# Mutating a nanobody against a DUF736 protein

The target is a DUF736 domain-containing protein from Hyphomicrobiales: MTELSNFIRFNEDGTLSGNIASIAYDIDVAGEPYTSTNKDAPVYRIFAKSPRGRRVELGGIWKKKNQNGGDYLSLSVSTGHGRLNANLGRYPGQDDEDLMAVIPWD

Starting nanobody, numbered sequentially along the chain: QLQLVESGGGLVQAGGSLRLSCTASGSTGPMGWFRQGPGKEREFVASISRSGGSTYYADSVKGRFTISRDNAKNTLYLQMNSLKSEDTAVYYCAASLRGNRFELYDHWGKGTRVTVSS

Predicted structure:
């Protein structure tokens, strides 16, 4: 039985679901597509529920270019225990192209 | 080239209902509704998978709005109930033709205006 953490899943309806977790936090997240004329705007907005169930925007996901001109996604969110900056990559041990690992920049 | 045309916007009293339609000129992947209120940025409202089997709603509309699609007619719907003045906006239909997660919604309609009066 596998329990997933530190992942983003691209849902069939175009939204995201996922989890970010560390020793200090364990937060389920949702993402909504976002569009803006601002080129620096995220392509997704990321939300979570507060302990009392209030919807809180944590940050977003941005489209970035690597050194070879290829596209990748980065995540930046406020966790309440600092800002998490991460890249999205293939989730190890899973054969699902819509499941991405949250890979902190550390 | 894919075309999206919204209809059904208008003036409605608070507490009332309105149904928006969006006709696509061909088949699409996931579709969604966005809206832009006066002086605000465009915001996500609801989305639906290609098959119609999976839906998602922004918290501000959950329980009041229902997204659906009829793929035989290439038509997307938004049933809006219990309307509030905060729902006043131009509503945009969006579609994903290529399924690109970096540019998910790559086709957009021109929008239909919804005004909710008190």

However plausible, the structures and binding effects described here are predictions, not measurements.

1. Problem: Which better describes the Tyr56Glu variant in prediction: a stronger binder than the starting design, or a weaker one? Solution: A much weaker one. In the binder's CDR2 region, Tyr56 rests against target Thr15 and Glu32 and hydrogen-bonds to the latter. The variant has no reliable pose, plausibly because it loses the ring and puts one acid beside another.

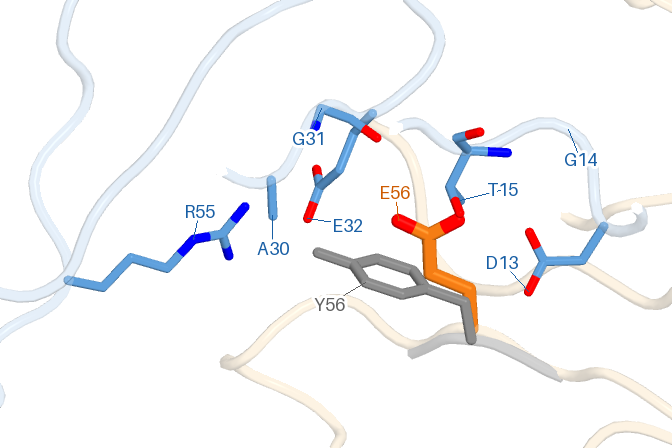
Tyr56Glu near target Thr15, Glu32 and Arg55, with the old side chain gray, the new one orange and target residues blue. These views use one predicted model apiece and draw its polar contacts as dashes; only those that persist from model to model count as bonds in the text.

2. Problem: Is Tyr56Asp predicted to help, hurt, or be neutral? Solution: It hurts badly, and the binder cannot be placed with confidence. The shorter acid does not rescue the position, suggesting that the target strands carrying Thr15 and Glu32 prefer an uncharged aromatic partner.

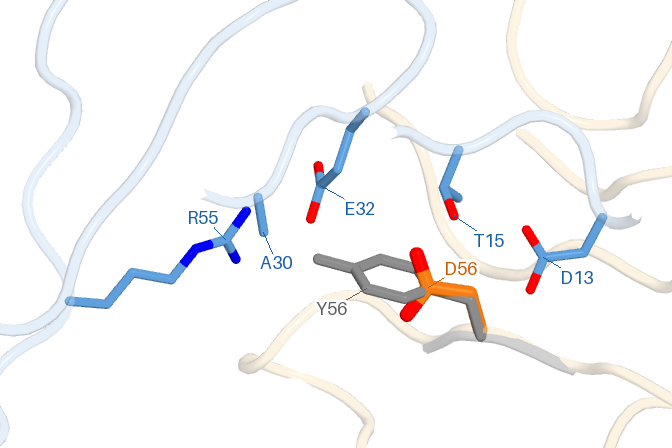
Tyr56Asp near target Thr15, Glu32 and Arg55.

3. Problem: What is the expected affinity change for Ser54Asp? Solution: A decrease. Ser54, in CDR2, hydrogen-bonds to Asp13 in a target loop. Aspartate cannot ordinarily donate that bond and may hold its charge awkwardly close, though the variant's pose is too uncertain to tell.

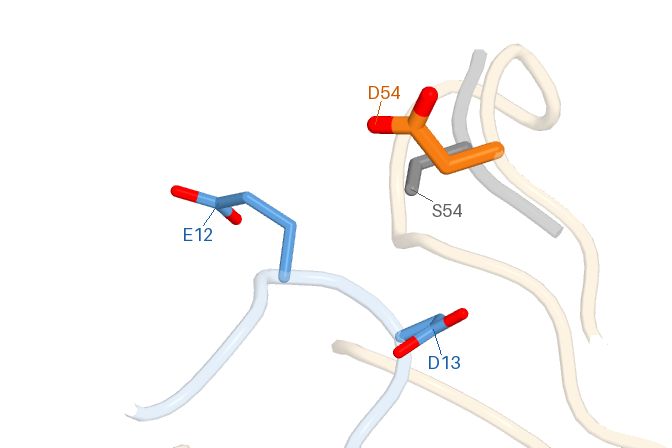
Ser54Asp beside target Glu12 and Asp13.

4. Problem: Is Pro30Ala modelled as a stronger or weaker binder than the running best? Solution: Stronger, and it becomes the running best. Both residues at this CDR1 position only graze target Glu12 and Asp13, so the contacts do not explain the gain. Removing proline's backbone constraint may matter.

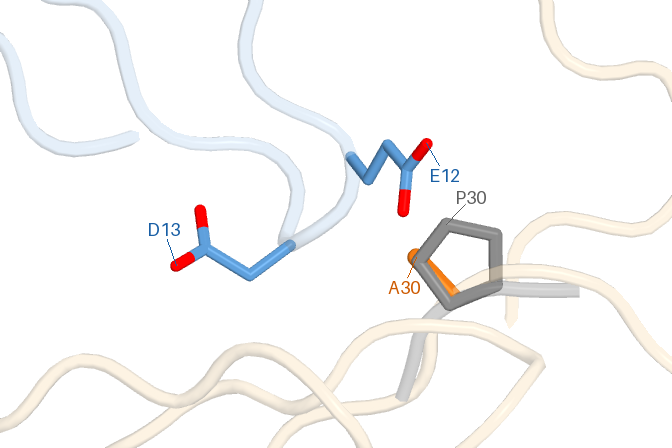
Pro30Ala beside target Glu12 and Asp13.

5. Problem: What binding outcome is predicted for Ser49Tyr? Solution: Severely impaired binding. The binder's small Ser49 fits against target Glu12 and Asp13. With tyrosine, no dependable pose emerges, probably because CDR2 has too little room here for a ring.

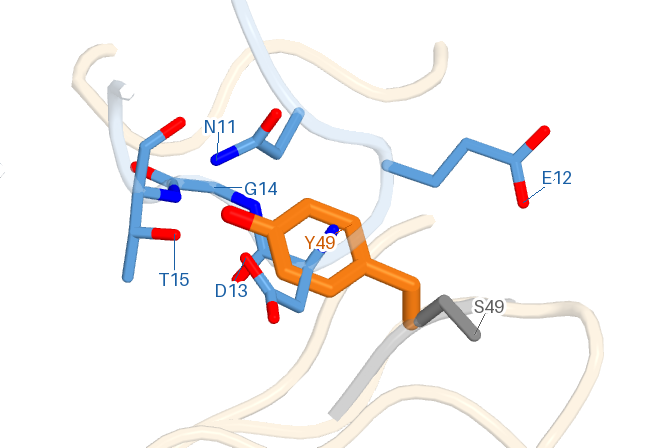
Ser49Tyr with target residues Asn11 through Thr15.

6. Problem: Which better describes the modelled Phe102Glu variant: stronger than the running best, or weaker? Solution: Far weaker. Phe102, in CDR3, lies against target strand residues Lys63, Asp71, Tyr72 and Leu73. Glutamate leaves the pose unresolved. Despite the nearby lysine, this patch seems to need a broad nonpolar surface.

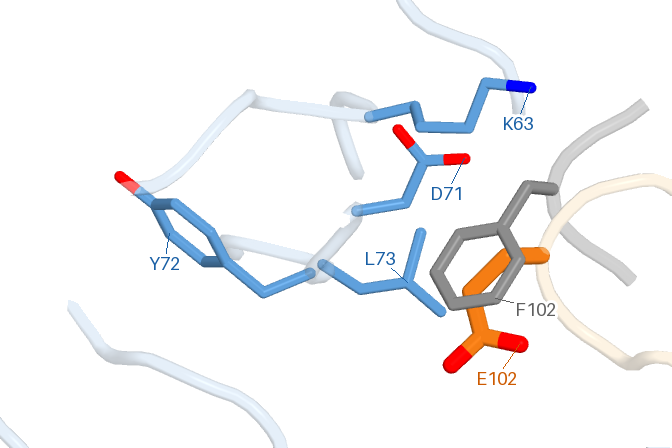
Phe102Glu with target Lys63, Asp71, Tyr72 and Leu73.

7. Problem: Is Glu103Arg expected to help, hurt, or be neutral? Solution: It helps, and is carried forward. Binder Glu103 only brushes target Lys63, whereas arginine lies against target Phe10 and forms a salt bridge with Asp98. Its long, positive side chain appears to suit both partners, although contacts also shift elsewhere in the interface.

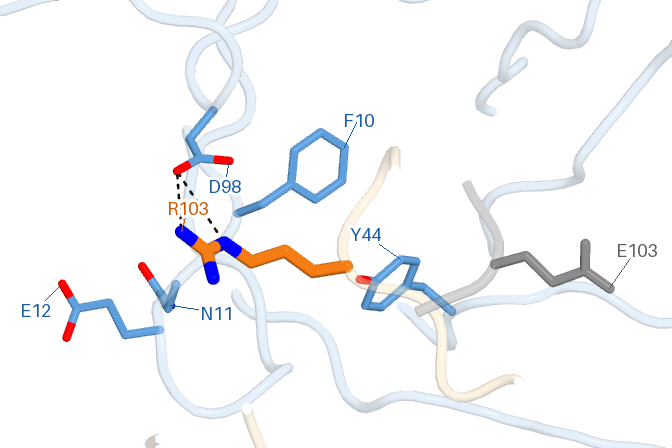
Glu103Arg with target Phe10, Tyr44 and Asp98.

8. Problem: What affinity change is expected for Ser54Tyr? Solution: A large decrease. Serine's hydrogen bond to target Asp13 gives way to tyrosine packing against Glu12. A rigid, bulky ring seems a poor fit beside this loop, even though it finds a contact.

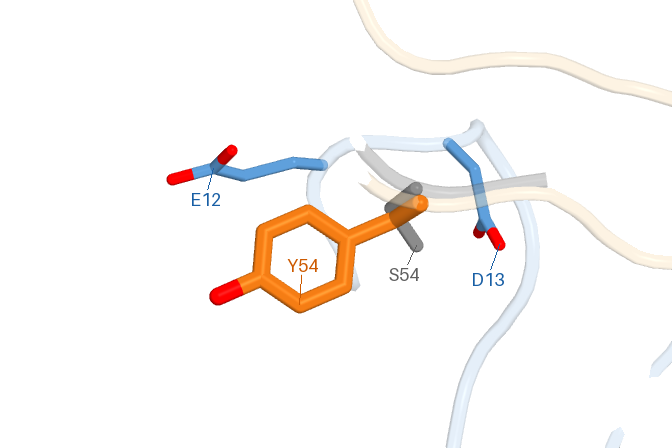
Ser54Tyr beside target Glu12 and Asp13.

9. Problem: Is Arg101Ser predicted to bind more strongly or more weakly than the running best? Solution: Much more weakly. From CDR3, Arg101 hydrogen-bonds to the backbone of target Asp71. Serine is probably too short to bridge that gap, and the variant has no trustworthy pose.

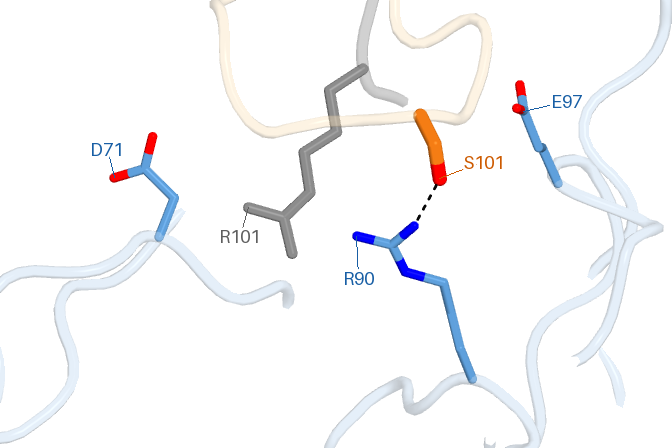
Arg101Ser with target Asp71, Arg90 and Glu97.

10. Problem: How would you characterise the computed outcome of Ser96Ile? Solution: Improved binding, so the mutation joins the running best. Ser96, early in CDR3, makes no consistent target contact, and isoleucine only skims target Gly14. The benefit may be indirect, through the loop's shape: binder Arg103 gains a backbone hydrogen bond to target Tyr44, while binder Phe102 trades target Phe10 and Met100 for Lys63.

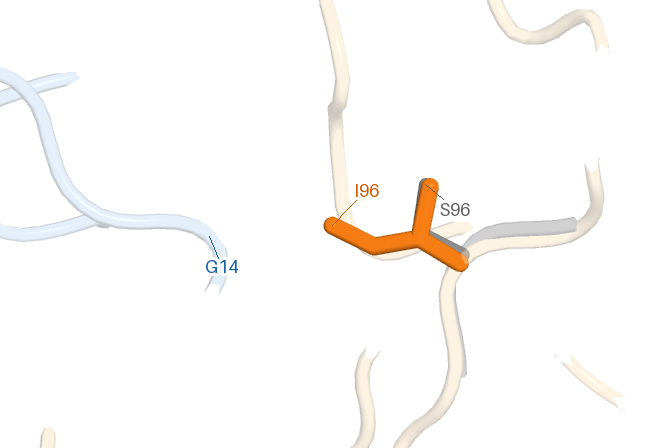
Ser96Ile near target Gly14.

11. Problem: Which better describes Leu104Phe in prediction: a stronger binder than the running best, or a weaker one? Solution: A far weaker one. Binder Leu104 nestles against target strand residues Val43 and Tyr44. Phenylalanine meets target Lys63 instead, and neighbouring binder Phe102 loses its backbone hydrogen bond to Tyr44. Hydrophobicity is apparently insufficient without a matching shape.

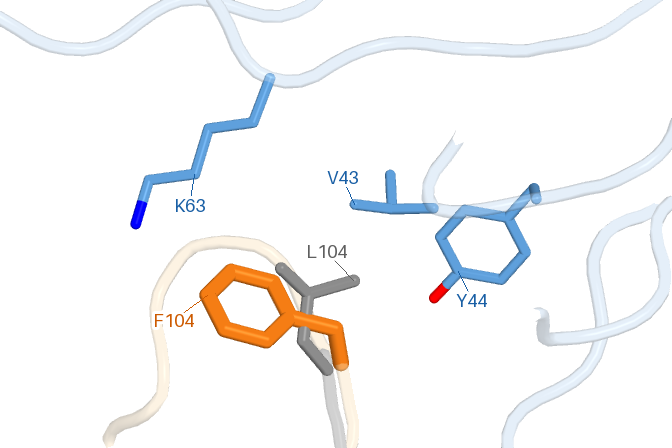
Leu104Phe with target Val43, Tyr44 and Lys63.

12. Problem: In the prediction, does Ser54Glu help, hurt, or prove neutral? Solution: It is about neutral, and serine stays. The hydrogen bond to target Asp13 is replaced by a negative charge near Glu12 and Asp13, so the contacts do not explain the tolerance. Perhaps flexible glutamate can adjust where aspartate and tyrosine cannot.

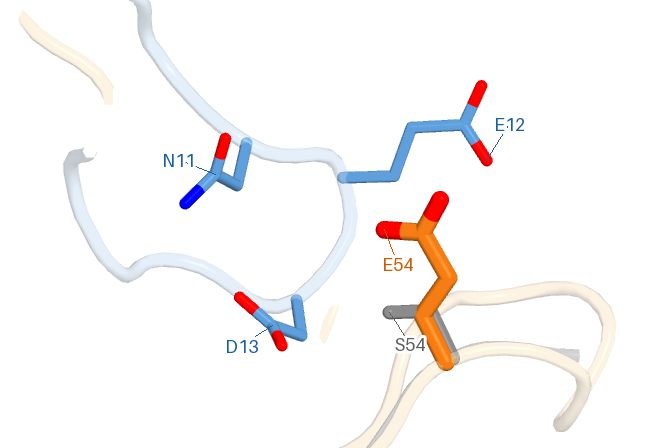
Ser54Glu with target Asn11, Glu12 and Asp13.

13. Problem: What is the expected affinity change for Tyr105Leu? Solution: A steep decrease. Tyr105, in CDR3, both leans on target Pro33 and hydrogen-bonds to the Asp13 backbone. Leucine keeps only the packing, and binder Arg103 loses its backbone bond to target Tyr44. Tyrosine's double attachment may steady the whole loop.

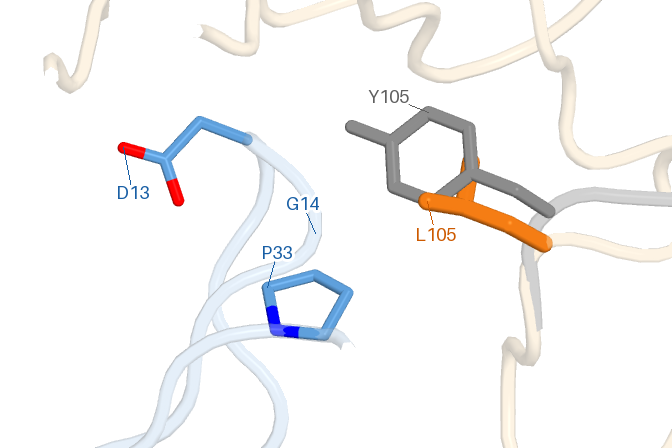
Tyr105Leu with target Asp13, Gly14 and Pro33.

14. Problem: Is Ala30Tyr modelled as a stronger or weaker binder than the running best? Solution: Much weaker. Binder Ala30 now sits against target Asp13, and tyrosine yields no convincing pose. Since alanine also outperforms proline, this position seems to favor a small residue.

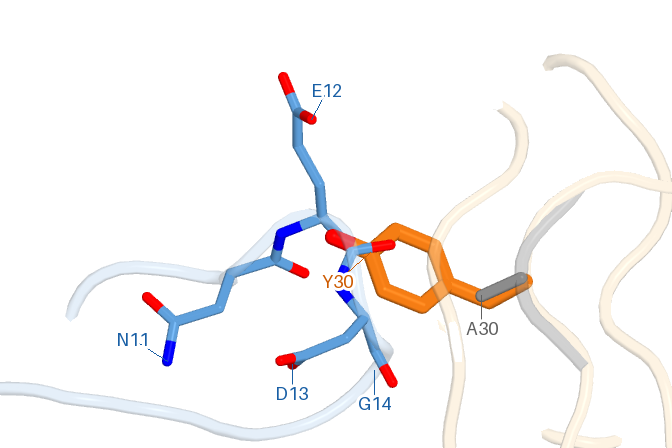
Ala30Tyr with target residues Asn11 through Gly14.

15. Problem: What binding outcome is computed for Leu104Trp? Solution: Greatly impaired binding. Tryptophan exchanges leucine's contacts with target Val43 and Tyr44 for Lys63 and Leu73, and binder Phe102 again loses its backbone bond to Tyr44. Both aromatic replacements appear too large for the space leucine fills.

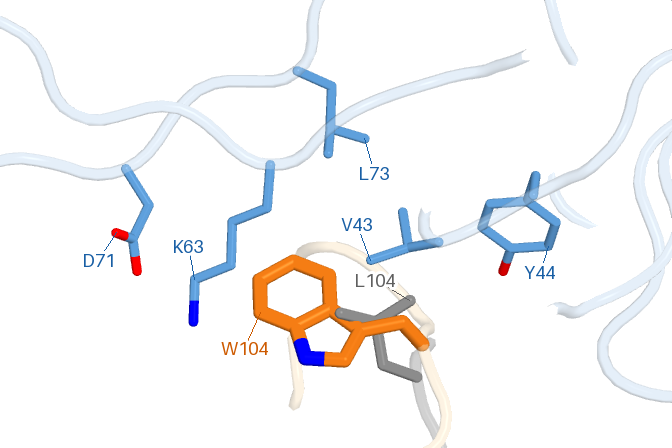
Leu104Trp with target Val43, Tyr44, Lys63 and Leu73.

16. Problem: Which better describes the modelled Ser47His variant: stronger than the running best, or weaker? Solution: Far weaker. At the start of CDR2, Ser47 hydrogen-bonds to the target's Asp13 backbone. Histidine bonds to the Glu12 and Gly14 backbones instead, but binder framework residues Phe34 and Phe44 lose contact with target Pro33 and Glu32, respectively. Its bulk may win local bonds at the expense of the wider fit.

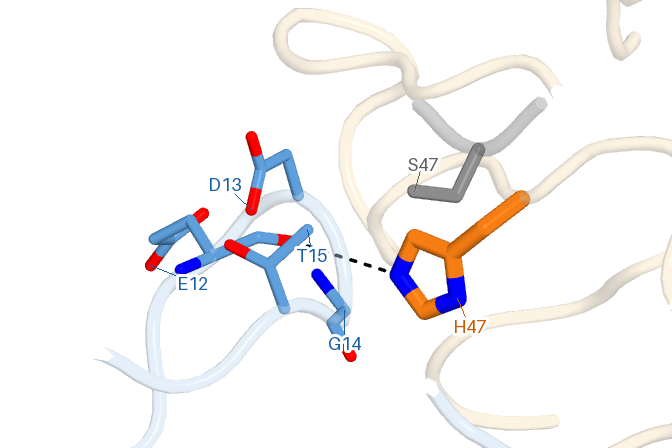
Ser47His with target residues Glu12 through Thr15.

17. Problem: Is Ser49Arg predicted to help, hurt, or be neutral? Solution: It hurts. Serine simply touches target Glu12, while arginine adds a salt bridge to it and packs against Asp13. Meanwhile, binder Ser54 loses its hydrogen bond to Asp13. As with tyrosine here, crowding is a plausible cause, perhaps softened by the favorable charge.

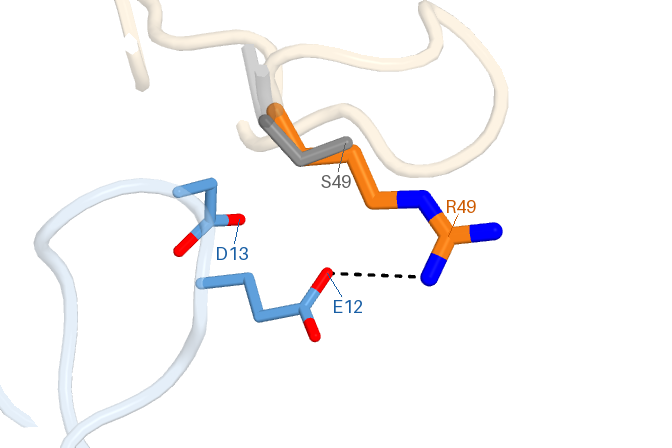
Ser49Arg beside target Glu12 and Asp13.

18. Problem: What affinity change is expected for Tyr105Lys? Solution: A large decrease. Lysine keeps neither tyrosine's bond to target Asp13 nor its contact with Pro33, and the binder shifts. A new salt bridge from binder Arg98 to target Asp98 accompanies the loss of one from binder Asp59 to target Arg55. Again, the position seems to need tyrosine's hydroxyl-bearing ring.

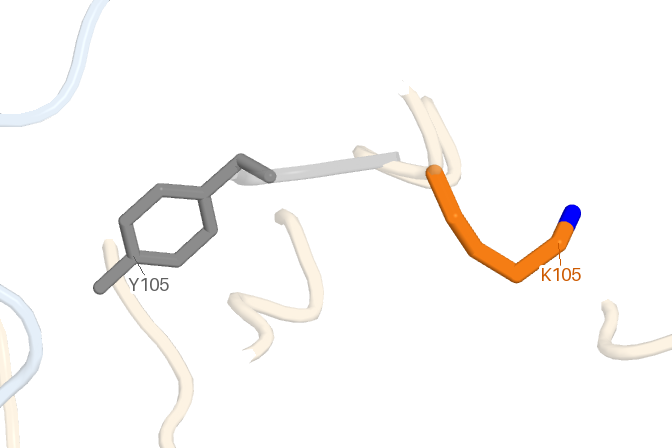
Tyr105Lys, with the old binder overlaid on the new pose.

The best design overall carries Pro30Ala/Ser96Ile/Glu103Arg and is predicted to bind far better than the start: QLQLVESGGGLVQAGGSLRLSCTASGSTGAMGWFRQGPGKEREFVASISRSGGSTYYADSVKGRFTISRDNAKNTLYLQMNSLKSEDTAVYYCAAILRGNRFRLYDHWGKGTRVTVSS

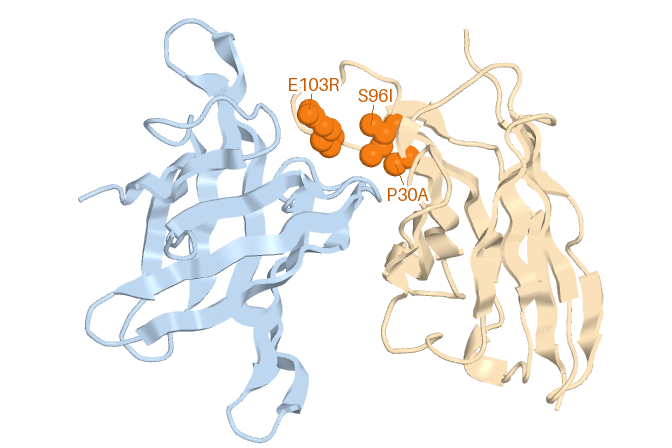
The final complex, with the target pale blue, the binder pale orange and the Pro30Ala/Ser96Ile/Glu103Arg side chains as orange spheres.

The predictions favor an interface built around CDR3. Binder Arg101 reaches the target's Asp71 backbone, aromatic Phe102 covers the target patch around Tyr72 and Leu73, and positive Arg103 meets target Phe10 and Asp98. Binder Leu104 fits against target Val43 and Tyr44, while Tyr105 links target Asp13 and Pro33. Isoleucine at binder position 96 may support this loop. Elsewhere, the predictions favor binder Tyr56 against target Thr15 and Glu32, and small residues facing the target's Glu12–Asp13 loop: Ala30, Ser47, Ser49 and Ser54, the last also tolerating glutamate.

They disfavor large residues at binder positions 30, 47 and 49, aspartate or tyrosine at 54, acids at 56 and 102, aromatic rings at 104, shortening Arg101 to serine, and replacing Tyr105 with leucine or lysine. Against this target, an added salt bridge or hydrogen bond appears worthwhile only when the surrounding fit survives.